Designing a minibinder against a Hydrogenovibrio carboxymuconolactone decarboxylase family protein

The target was a carboxymuconolactone decarboxylase family protein from Hydrogenovibrio. Its site was a mostly helical surface that mixed nonpolar patches with polar and acidic side chains.

Target sequence: MRFLPVSTETGNQEAVAVLNQSKQVFGMVPNLLRYMAIEPRLADAYLHVTQIFAASSLSEKEQNLVLLTASAVQQCRYCLAAYTMLGKQAGLTDAQIDRIKQGQPLDDPKLEALRGLTVNLIDTRGQADSAVLVAVEQAGYGPEQVLAVVLGISLKVMSNYTNHLAGTPIDDAFQPQ

Starting binder, 63 residues: QKLSLRERVQKKFEKRMERKRKEFDKKFKKFKKDFLKNHGNDPEEFKKAYKKFYKKYVVMFFF

Predicted starting complex, target first:
């Protein structure tokens, strides 16, 4: 099965509408959205959940940690490239980004609790280990932050799976100089 | 009047994007100043330099 990217020239009215909304939200149309717009409701959901997750109780740094971690666990090259850059802008250090990409624990115990939770939820299909939840609580996170991680994982299921299915090319903007 | 949950979500996201736009504008002002210093007023060379600058910084708007 082949997935062909949608453009404003080739898309129907619904597809064109979500591509235009992507430009309003992100300032450009990422390649991801051009493939998601094959099913415009998926692209629309992704844009909405992006905004919802950004408003969650996690900080911008913590949000980017969750998205990068989920993308590392799900082995999405596209999202790894994007969140390597966005994670740095959000305050993750190069060392933290490298460790997340390699599946290695972080030195910061609060951020490590979030990384560990994100990995564990994905690996267990939501059936989190009690030791992982204890570490999360000891780091000062409560149920609100745990459910915010669920939002972030849901966002990355939409993008990581689309990218695997479609073979989404990495945008020039996410390439190293 | 009290905002709905959806309205608060949108306002918070718009505030984040406004901050990112201001950071881009600041970097763009620096880019223009550095370009004029190094190259003078050269429209064709500016086009090439701006394309590279924009490619480097458009990521600031993505999520």
């Amino acid at each position: 099965m082949r997935f062909l990217p949608v453009s404003t020239e080739t898309g129907n009215q619904e597809a064109v509408a979500v591509l235009n909304q992507s430009k309003q939200v992100f300032g450009m149309v990422p390649n991801l959205l051009r493939y998601m717009a094959i099913e415009p409701r998926l692209a629309d959901a992704y844009l909405h959940v992006t905004q919802i997750f950004a408003a969650s109780s996690l900080s911008e740094k913590e949000q980017n940690l969750v998205l990068l971690t989920a993308s590392a666990v799900q082995q999405c090259r596209y999202c790894l490239a994007a969140y390597t850059m966005l994670g740095k802008q959000a305050g993750l250090t190069d060392a933290q980004i490298d460790r997340i990409k390699q599946g290695q624990p972080l030195d910061d115990p609060k951020l490590e609790a979030l990384r560990g939770l994100t990995v564990n939820l994905i690996d267990t299909r939501g059936q989190a280990d009690s030791a992982v939840l204890v570490a999360v609580e000891q780091a000062g996170y409560g149920p609100e932050q745990v459910l915010a991680v669920v939002l972030g994982i849901s966002l990355k299921v939409m993008s990581n799976y689309t990218n695997h299915l479609a073979g989404t090319p990495i945008d020039d903007a996410f390439q190293p100089q | 009047q009290k905002l709905s949950l959806r309205e608060r979500v949108q306002k918070k996201f718009e505030k984040r994007m406004e901050r990112k736009r201001k950071e881009f504008d600041k970097k763009f002002k620096k880019f223009k100043k550095d370009f004029l210093k190094n190259h003078g007023n050269d429209p064709e060379e500016f086009k090439k330099a701006y394309k590279k600058f924009y490619k480097k910084y458009v990521v600031m708007f993505f999520f």

Nothing here was measured in an experiment; structures and binding effects alike were predicted by computation.

On the binder's first helix, V9, K12 and F13 lay along target residues Q51 to A55, R16 reached target A54, E60 and Q63, and R19 and K20 formed salt bridges with E60. The second helix and the terminal loop met a greasier region that included target F26, M28, L86 and F174. Each mutant was made from the best design so far, called the parent, and compared with it.

R16N shortened a first-helix arginine that lay against target A54 and E60 and hydrogen-bonded to Q63 and the backbone of A54. Incorporating it was predicted to reduce affinity, and the parent was kept. The mutant could not be placed reliably on the target. Asparagine can form hydrogen bonds, but it probably lacked the reach and charge that this position needed.

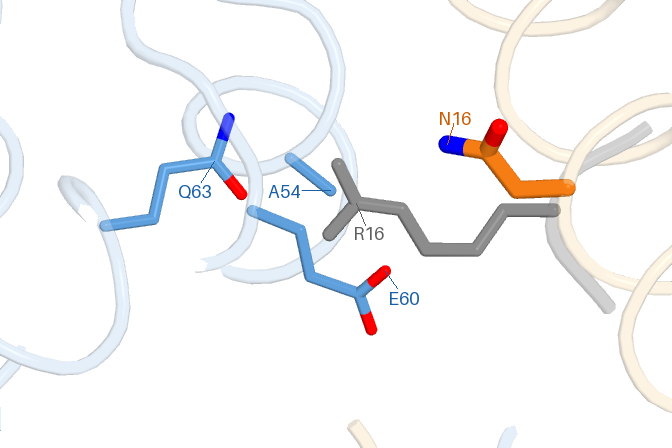
R16N is shown near target A54, E60 and Q63, with the old side chain in gray, the new one in orange and target residues in blue. Here and below, any dashes link polar atoms that lie close in one sampled model; the description keeps to bonds found in a majority of the models.

K12I, one turn earlier, replaced a lysine that rested on target A55 and hydrogen-bonded to its backbone. Binding was predicted to be essentially untouched, so the parent stayed. Isoleucine lost the hydrogen bond but still touched A55, suggesting that the bond mattered little or that nonpolar contact made up for it.

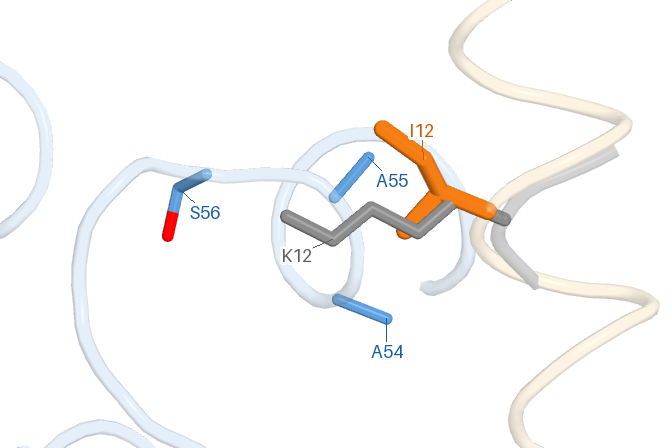
K12I is shown beside target A54, A55 and S56.

F63P changed the binder's terminal residue, whose ring lay against target T50, L67 and Y83. Predicted engagement of the target intensified, and this mutant became the parent. Proline sat against target F26 instead, while binder F13 lost contact with target V25 and binder V59 with target F174. These losses do not explain a gain, though a compact, rigid residue may have suited the end of the loop.

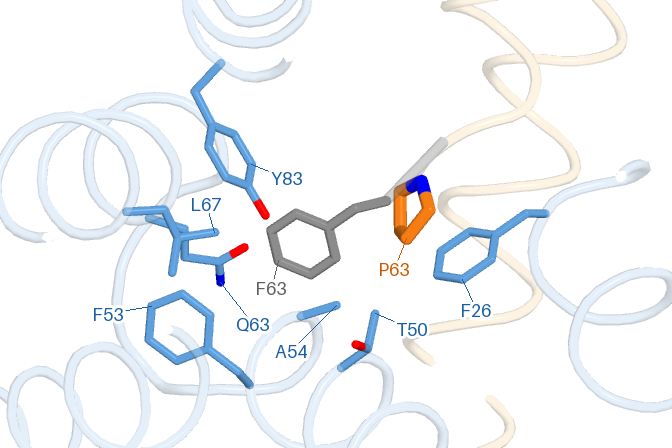
F63P is shown among target residues including F26, T50, L67 and Y83.

R16L put a nonpolar side chain in place of the arginine spanning target A54, E60 and Q63. The binder with this mutation was predicted to underperform the parent by a wide margin and was dropped. No dependable binding arrangement emerged. Leucine has neither charge nor side-chain hydrogen bond donors, so nonpolar bulk was apparently no substitute for the long, polar arginine.

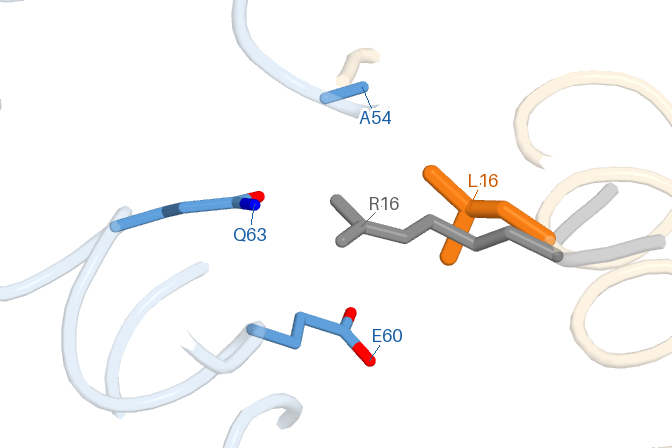
R16L is shown with target A54, E60 and Q63.

M17I and P63M came together, altering a first-helix methionine with no consistent target contact and the proline resting on target F26. Incorporating the pair was predicted to reduce affinity sharply, and neither was kept. I17 only grazed target V25, and M63 brushed target F26, T50, L67, Y83 and L86, although binder V9 and F13 gained contact with target Q51 and V25, respectively. A flexible terminus may have settled poorly, or the β-branched isoleucine may have weakened the helix; the effects could not be separated.

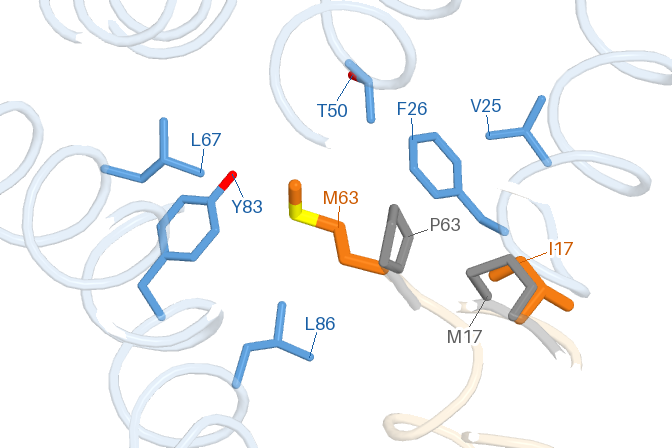
P63M and M17I are shown with target V25, F26, T50, L67, Y83 and L86.

F61L, at the end of the second helix, replaced a ring that only skimmed target V25 and F26. With this mutation, modelled binding was improved, and it joined F63P in the parent. Leucine touched the same residues just as lightly, but contacts changed elsewhere. Binder K12 gained a hydrogen bond to the backbone of target S56, and binder Y54 settled against target G27 and bonded to its backbone, while binder V58 left target A173. Trimming an underused ring plausibly let both helices seat better.

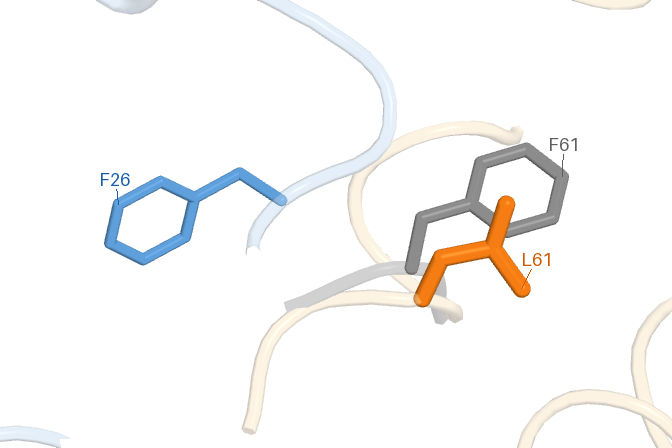
F61L is shown next to target F26.

K55R exchanged a second-helix lysine that made glancing contact with target D172 and A173. Predicted engagement persisted about unchanged, and the mutation was not adopted. Arginine lay more fully against D172, but no salt bridge appeared, and the closer contact seemed to be worth little.

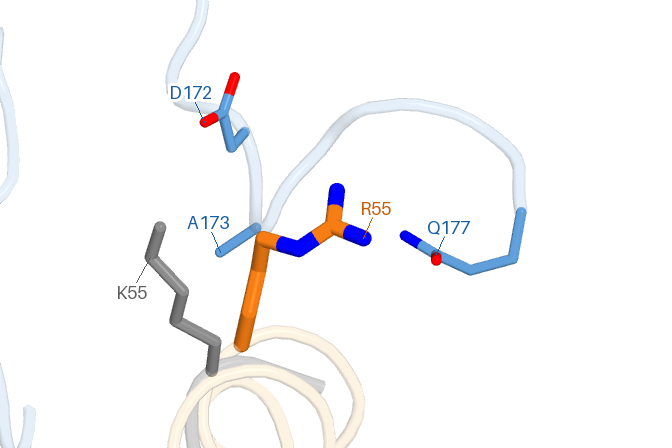
K55R is shown with target D172, A173 and Q177.

V58F enlarged a second-helix valine nestled against G27 and M28 in a target loop. This binder was predicted to underperform the parent and was set aside. The ring found no lasting contact, binder Y54 lost its hold on target G27, and binder V59 left target A173. New contacts from binder V59 to target L86 and from binder M60 to target Q89 did not compensate. The ring was probably too large to fit beside the loop.

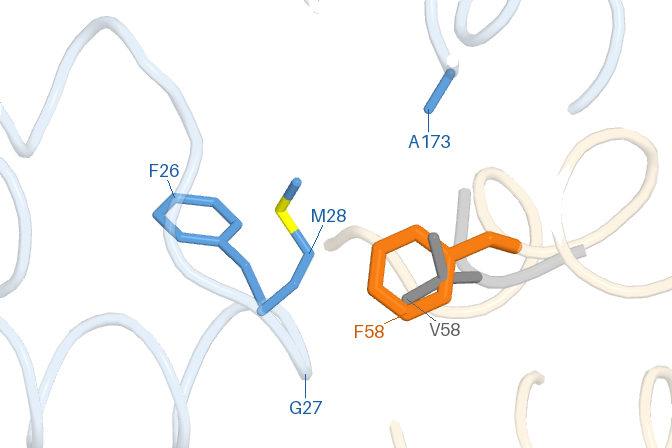
V58F is shown with target F26, G27, M28 and A173.

F62W changed the binder loop residue that sat among target F26, M28, P30, L86 and F174. Incorporating it was not predicted to alter affinity appreciably, so phenylalanine stayed. Tryptophan kept those contacts and donated a hydrogen bond to the backbone of F26, while binder V59 traded target M85 and A173 for L86. The new bond may have been offset by that rearrangement.

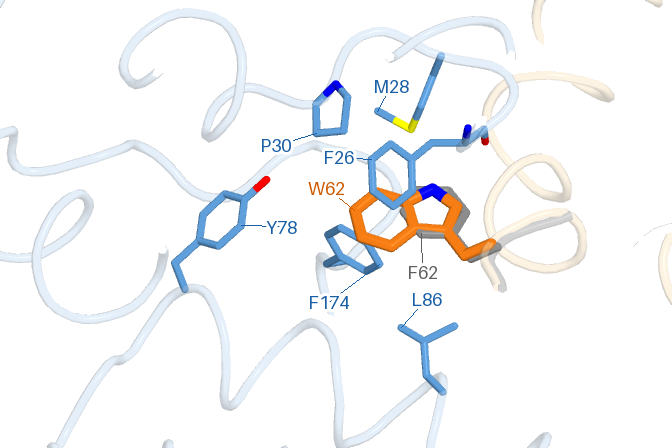
F62W is shown among target F26, M28, P30, Y78, L86 and F174.

Y54P replaced the second-helix tyrosine that leaned on target G27 and hydrogen-bonded to its backbone. Modelled binding was severely compromised, and the parent was retained. Proline made no stable contact and the binder shifted on the target, pulling its V58 from target G27 and M28 and its P63 from target V25. Proline lacks the backbone NH that a helix relies on, so it probably distorted the helix as well as removing the tyrosine's contacts.

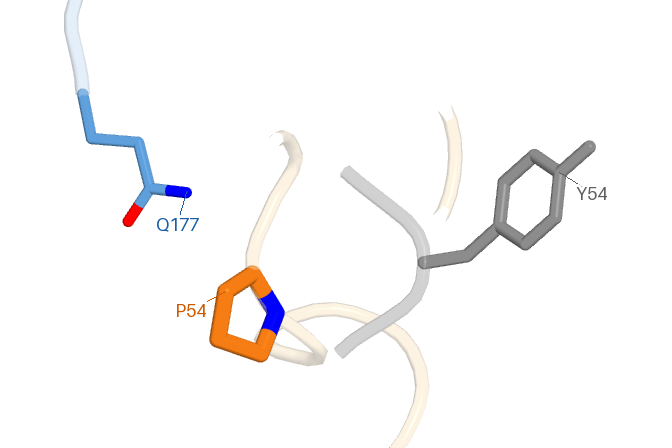
Y54P is shown with target Q177, the old binder being overlaid on the new pose.

K55S and F62M together changed the lysine at the fringe of target D172 and A173 and the ring lying among target F26, M28, P30, L86 and F174. Predicted engagement intensified, and both mutations passed into the parent. Serine stayed as marginal as lysine had been, and methionine kept the ring's partners except P30. A pliable nonpolar chain may have fitted this patch more comfortably, but the contacts gave no clear explanation, and neither mutation could be credited alone.

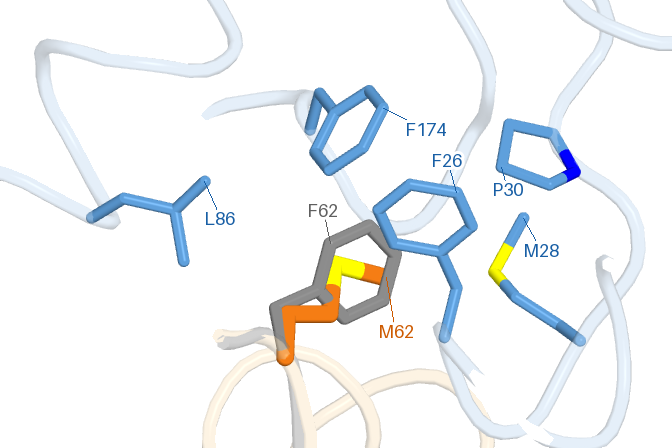
F62M is shown with target F26, M28, P30, L86 and F174.

F13M replaced a first-helix ring lying over target Q51 and A54. The resulting binder fell short of the parent in predicted binding and was not kept. Methionine touched the same residues, so the contacts did not account for the loss. Perhaps a broad, rigid ring covered this helical surface better.

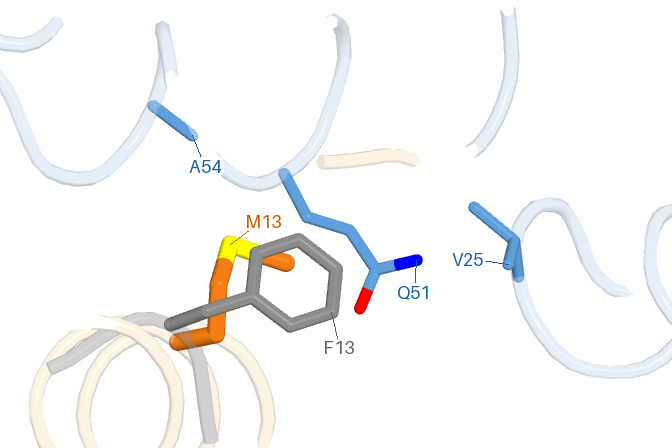
F13M is shown with target V25, Q51 and A54.

R16N and K20T altered both the arginine reaching target A54, E60 and Q63 and the lysine, a turn along the helix, that paired with E60. Incorporating them was predicted to reduce affinity greatly, and the parent stood. The binder had no well-defined position on the target. This agreed with the earlier mutations of R16, and removing another positive charge near E60 may have added to the damage.

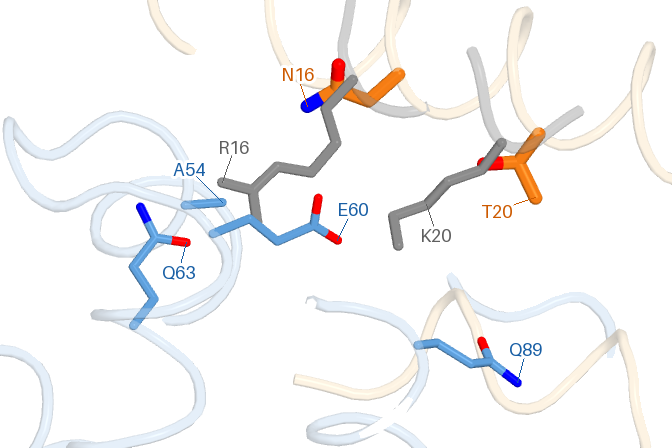
R16N and K20T are shown with target A54, E60, Q63 and Q89.

K20R and V58L changed the lysine salt-bridged to target E60 and the valine against target G27 and M28. With both made, predicted binding was badly compromised, and both were discarded. Arginine preserved the salt bridge and also reached target Q89. Leucine held only M28, and binder Y54 no longer lay against G27. The resemblance to V58F suggested crowding at position 58, although a cost from K20R could not be excluded.

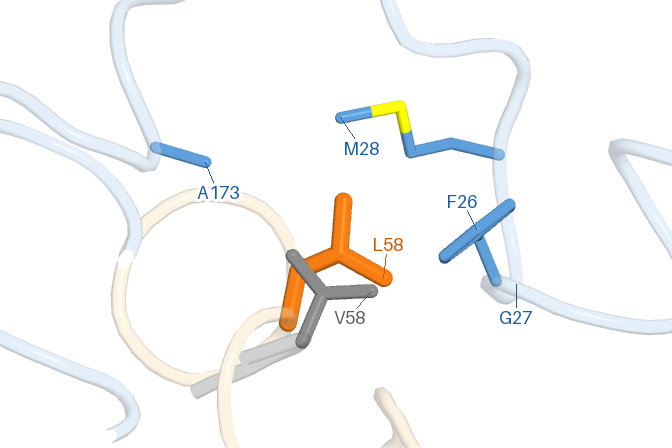
V58L is shown with target F26, G27, M28 and A173.

M62Y put an aromatic ring where the loop methionine met target F26, M28, L86 and F174. Predicted engagement waned, so methionine remained. Tyrosine kept these partners and added target P30, but binder Y54 lost its close fit against target G27. Size alone was an unlikely cause, since tryptophan had matched phenylalanine in an earlier parent. The hydroxyl may have been poorly accommodated in this nonpolar patch.

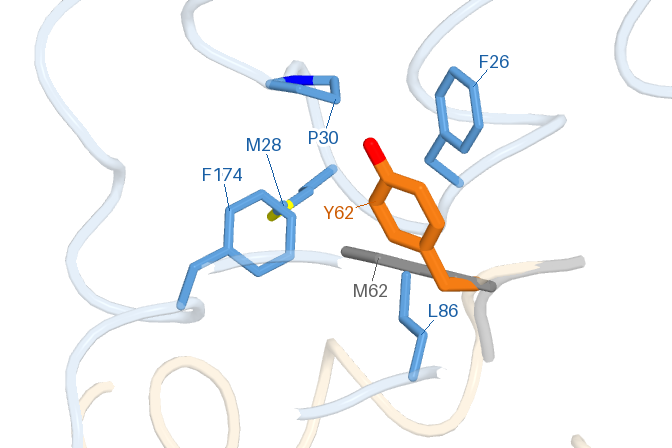
M62Y is shown among target F26, M28, P30, L86 and F174.

K20H and P63F replaced the lysine paired with target E60 and the terminal proline, which by then touched target V25, F26 and T50. This binder was predicted to underperform the parent greatly and was rejected. Histidine made a hydrogen bond to E60 in place of the salt bridge, and phenylalanine kept F26 and T50. Binder F13 gained target V25 and binder M60 gained target Q89, but binder K12 lost its bond to target S56 and binder Y54 let go of target G27. Reversing the favorable F63P probably hurt, as may the weaker attraction of a mostly neutral histidine.

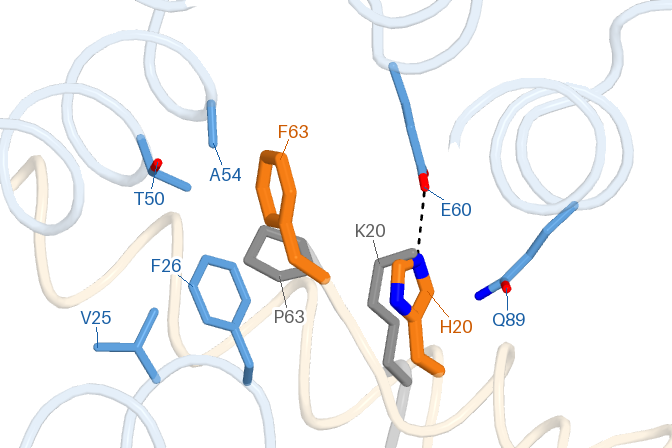
P63F and K20H are shown with target V25, F26, T50, A54, E60 and Q89.

M62R substituted arginine for the methionine lying against target F26, M28, L86 and F174. Incorporating it was predicted to lower affinity, and the parent was unchanged. Arginine retained only F26 and L86, while binder Y54 eased away from target G27 and binder P63 from target V25. Its aliphatic stem could mimic part of methionine, but its charged tip was presumably ill suited to these greasy neighbors.

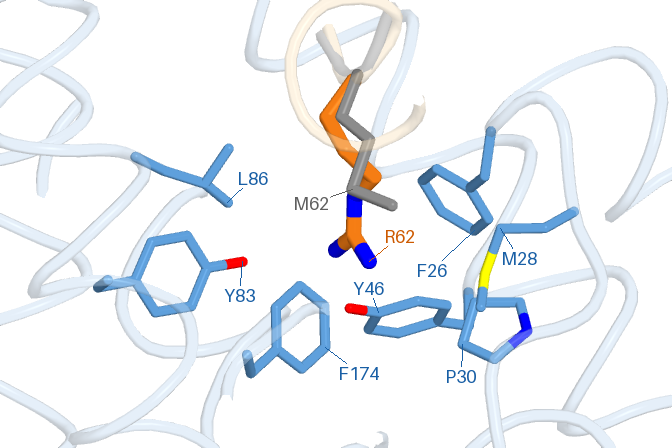
M62R is shown among target residues including F26, M28, L86 and F174.

R16N and P63Y changed the arginine at target A54, E60 and Q63 along with the proline at target V25, F26 and T50. Binding was expected to be heavily compromised, and the pair was not carried forward. No trustworthy bound arrangement was found. Every mutant lacking R16 had behaved this way, so its loss was the likely cause, and the tyrosine's own effect remained unknown.

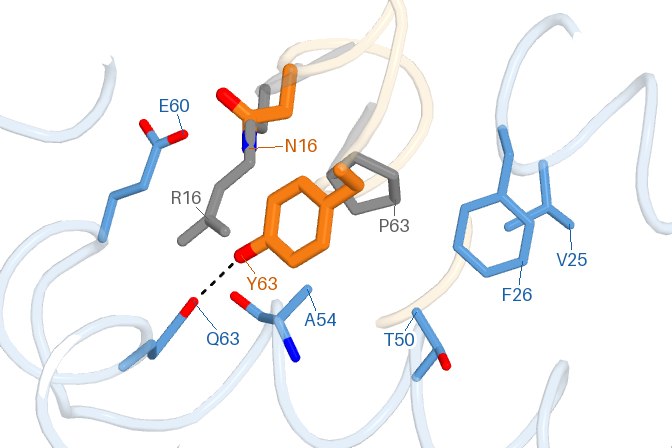
P63Y and R16N are shown with target V25, F26, T50, A54, E60 and Q63.

The best design overall carried K55S, F61L, F62M and F63P. It was predicted to bind far better than the starting design, and its interface was modelled with confidence.

Final sequence: QKLSLRERVQKKFEKRMERKRKEFDKKFKKFKKDFLKNHGNDPEEFKKAYKKFYSKYVVMLMP

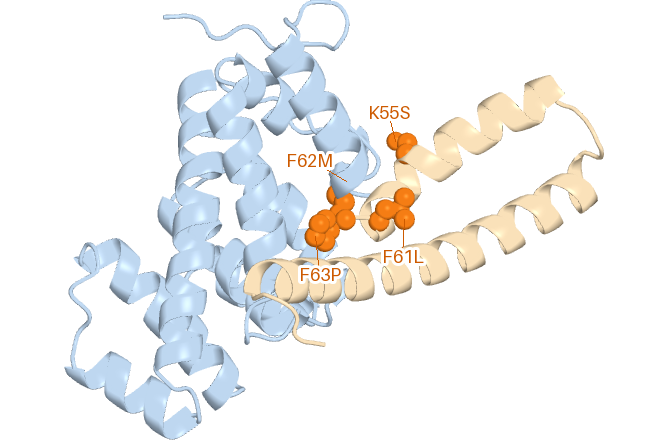
The whole final complex is shown with the target in pale blue, the binder in pale orange and the side chains that differ from the start as orange spheres.

Taken together, the predictions favored a binder with a basic first helix and a compact, nonpolar far end. On the first helix, the clearest requirement was arginine at 16, long enough to bond with target Q63 and the backbone of A54. Binder R19 and K20 supplied salt bridges to target E60, though neither was tested alone. Phenylalanine was preferred to methionine at 13, V9 covered target I52 and A55, and position 12 tolerated isoleucine.

At the other end, the predictions favored tyrosine at 54 and a small valine at 58 against the target's G27 and M28 loop, with binder V59 on target M85 and L86 and the backbone of binder V59 and M60 bonded to target Q89. They also favored leucine at 61, proline at 63 and a nonpolar side chain at 62 for target F26, M28, L86 and F174, with methionine doing best when accompanied by serine at 55. They argued against replacing R16, putting proline within the second helix at 54, adding bulk at 58 or probably 63, and bringing a hydroxyl or a positive charge to 62.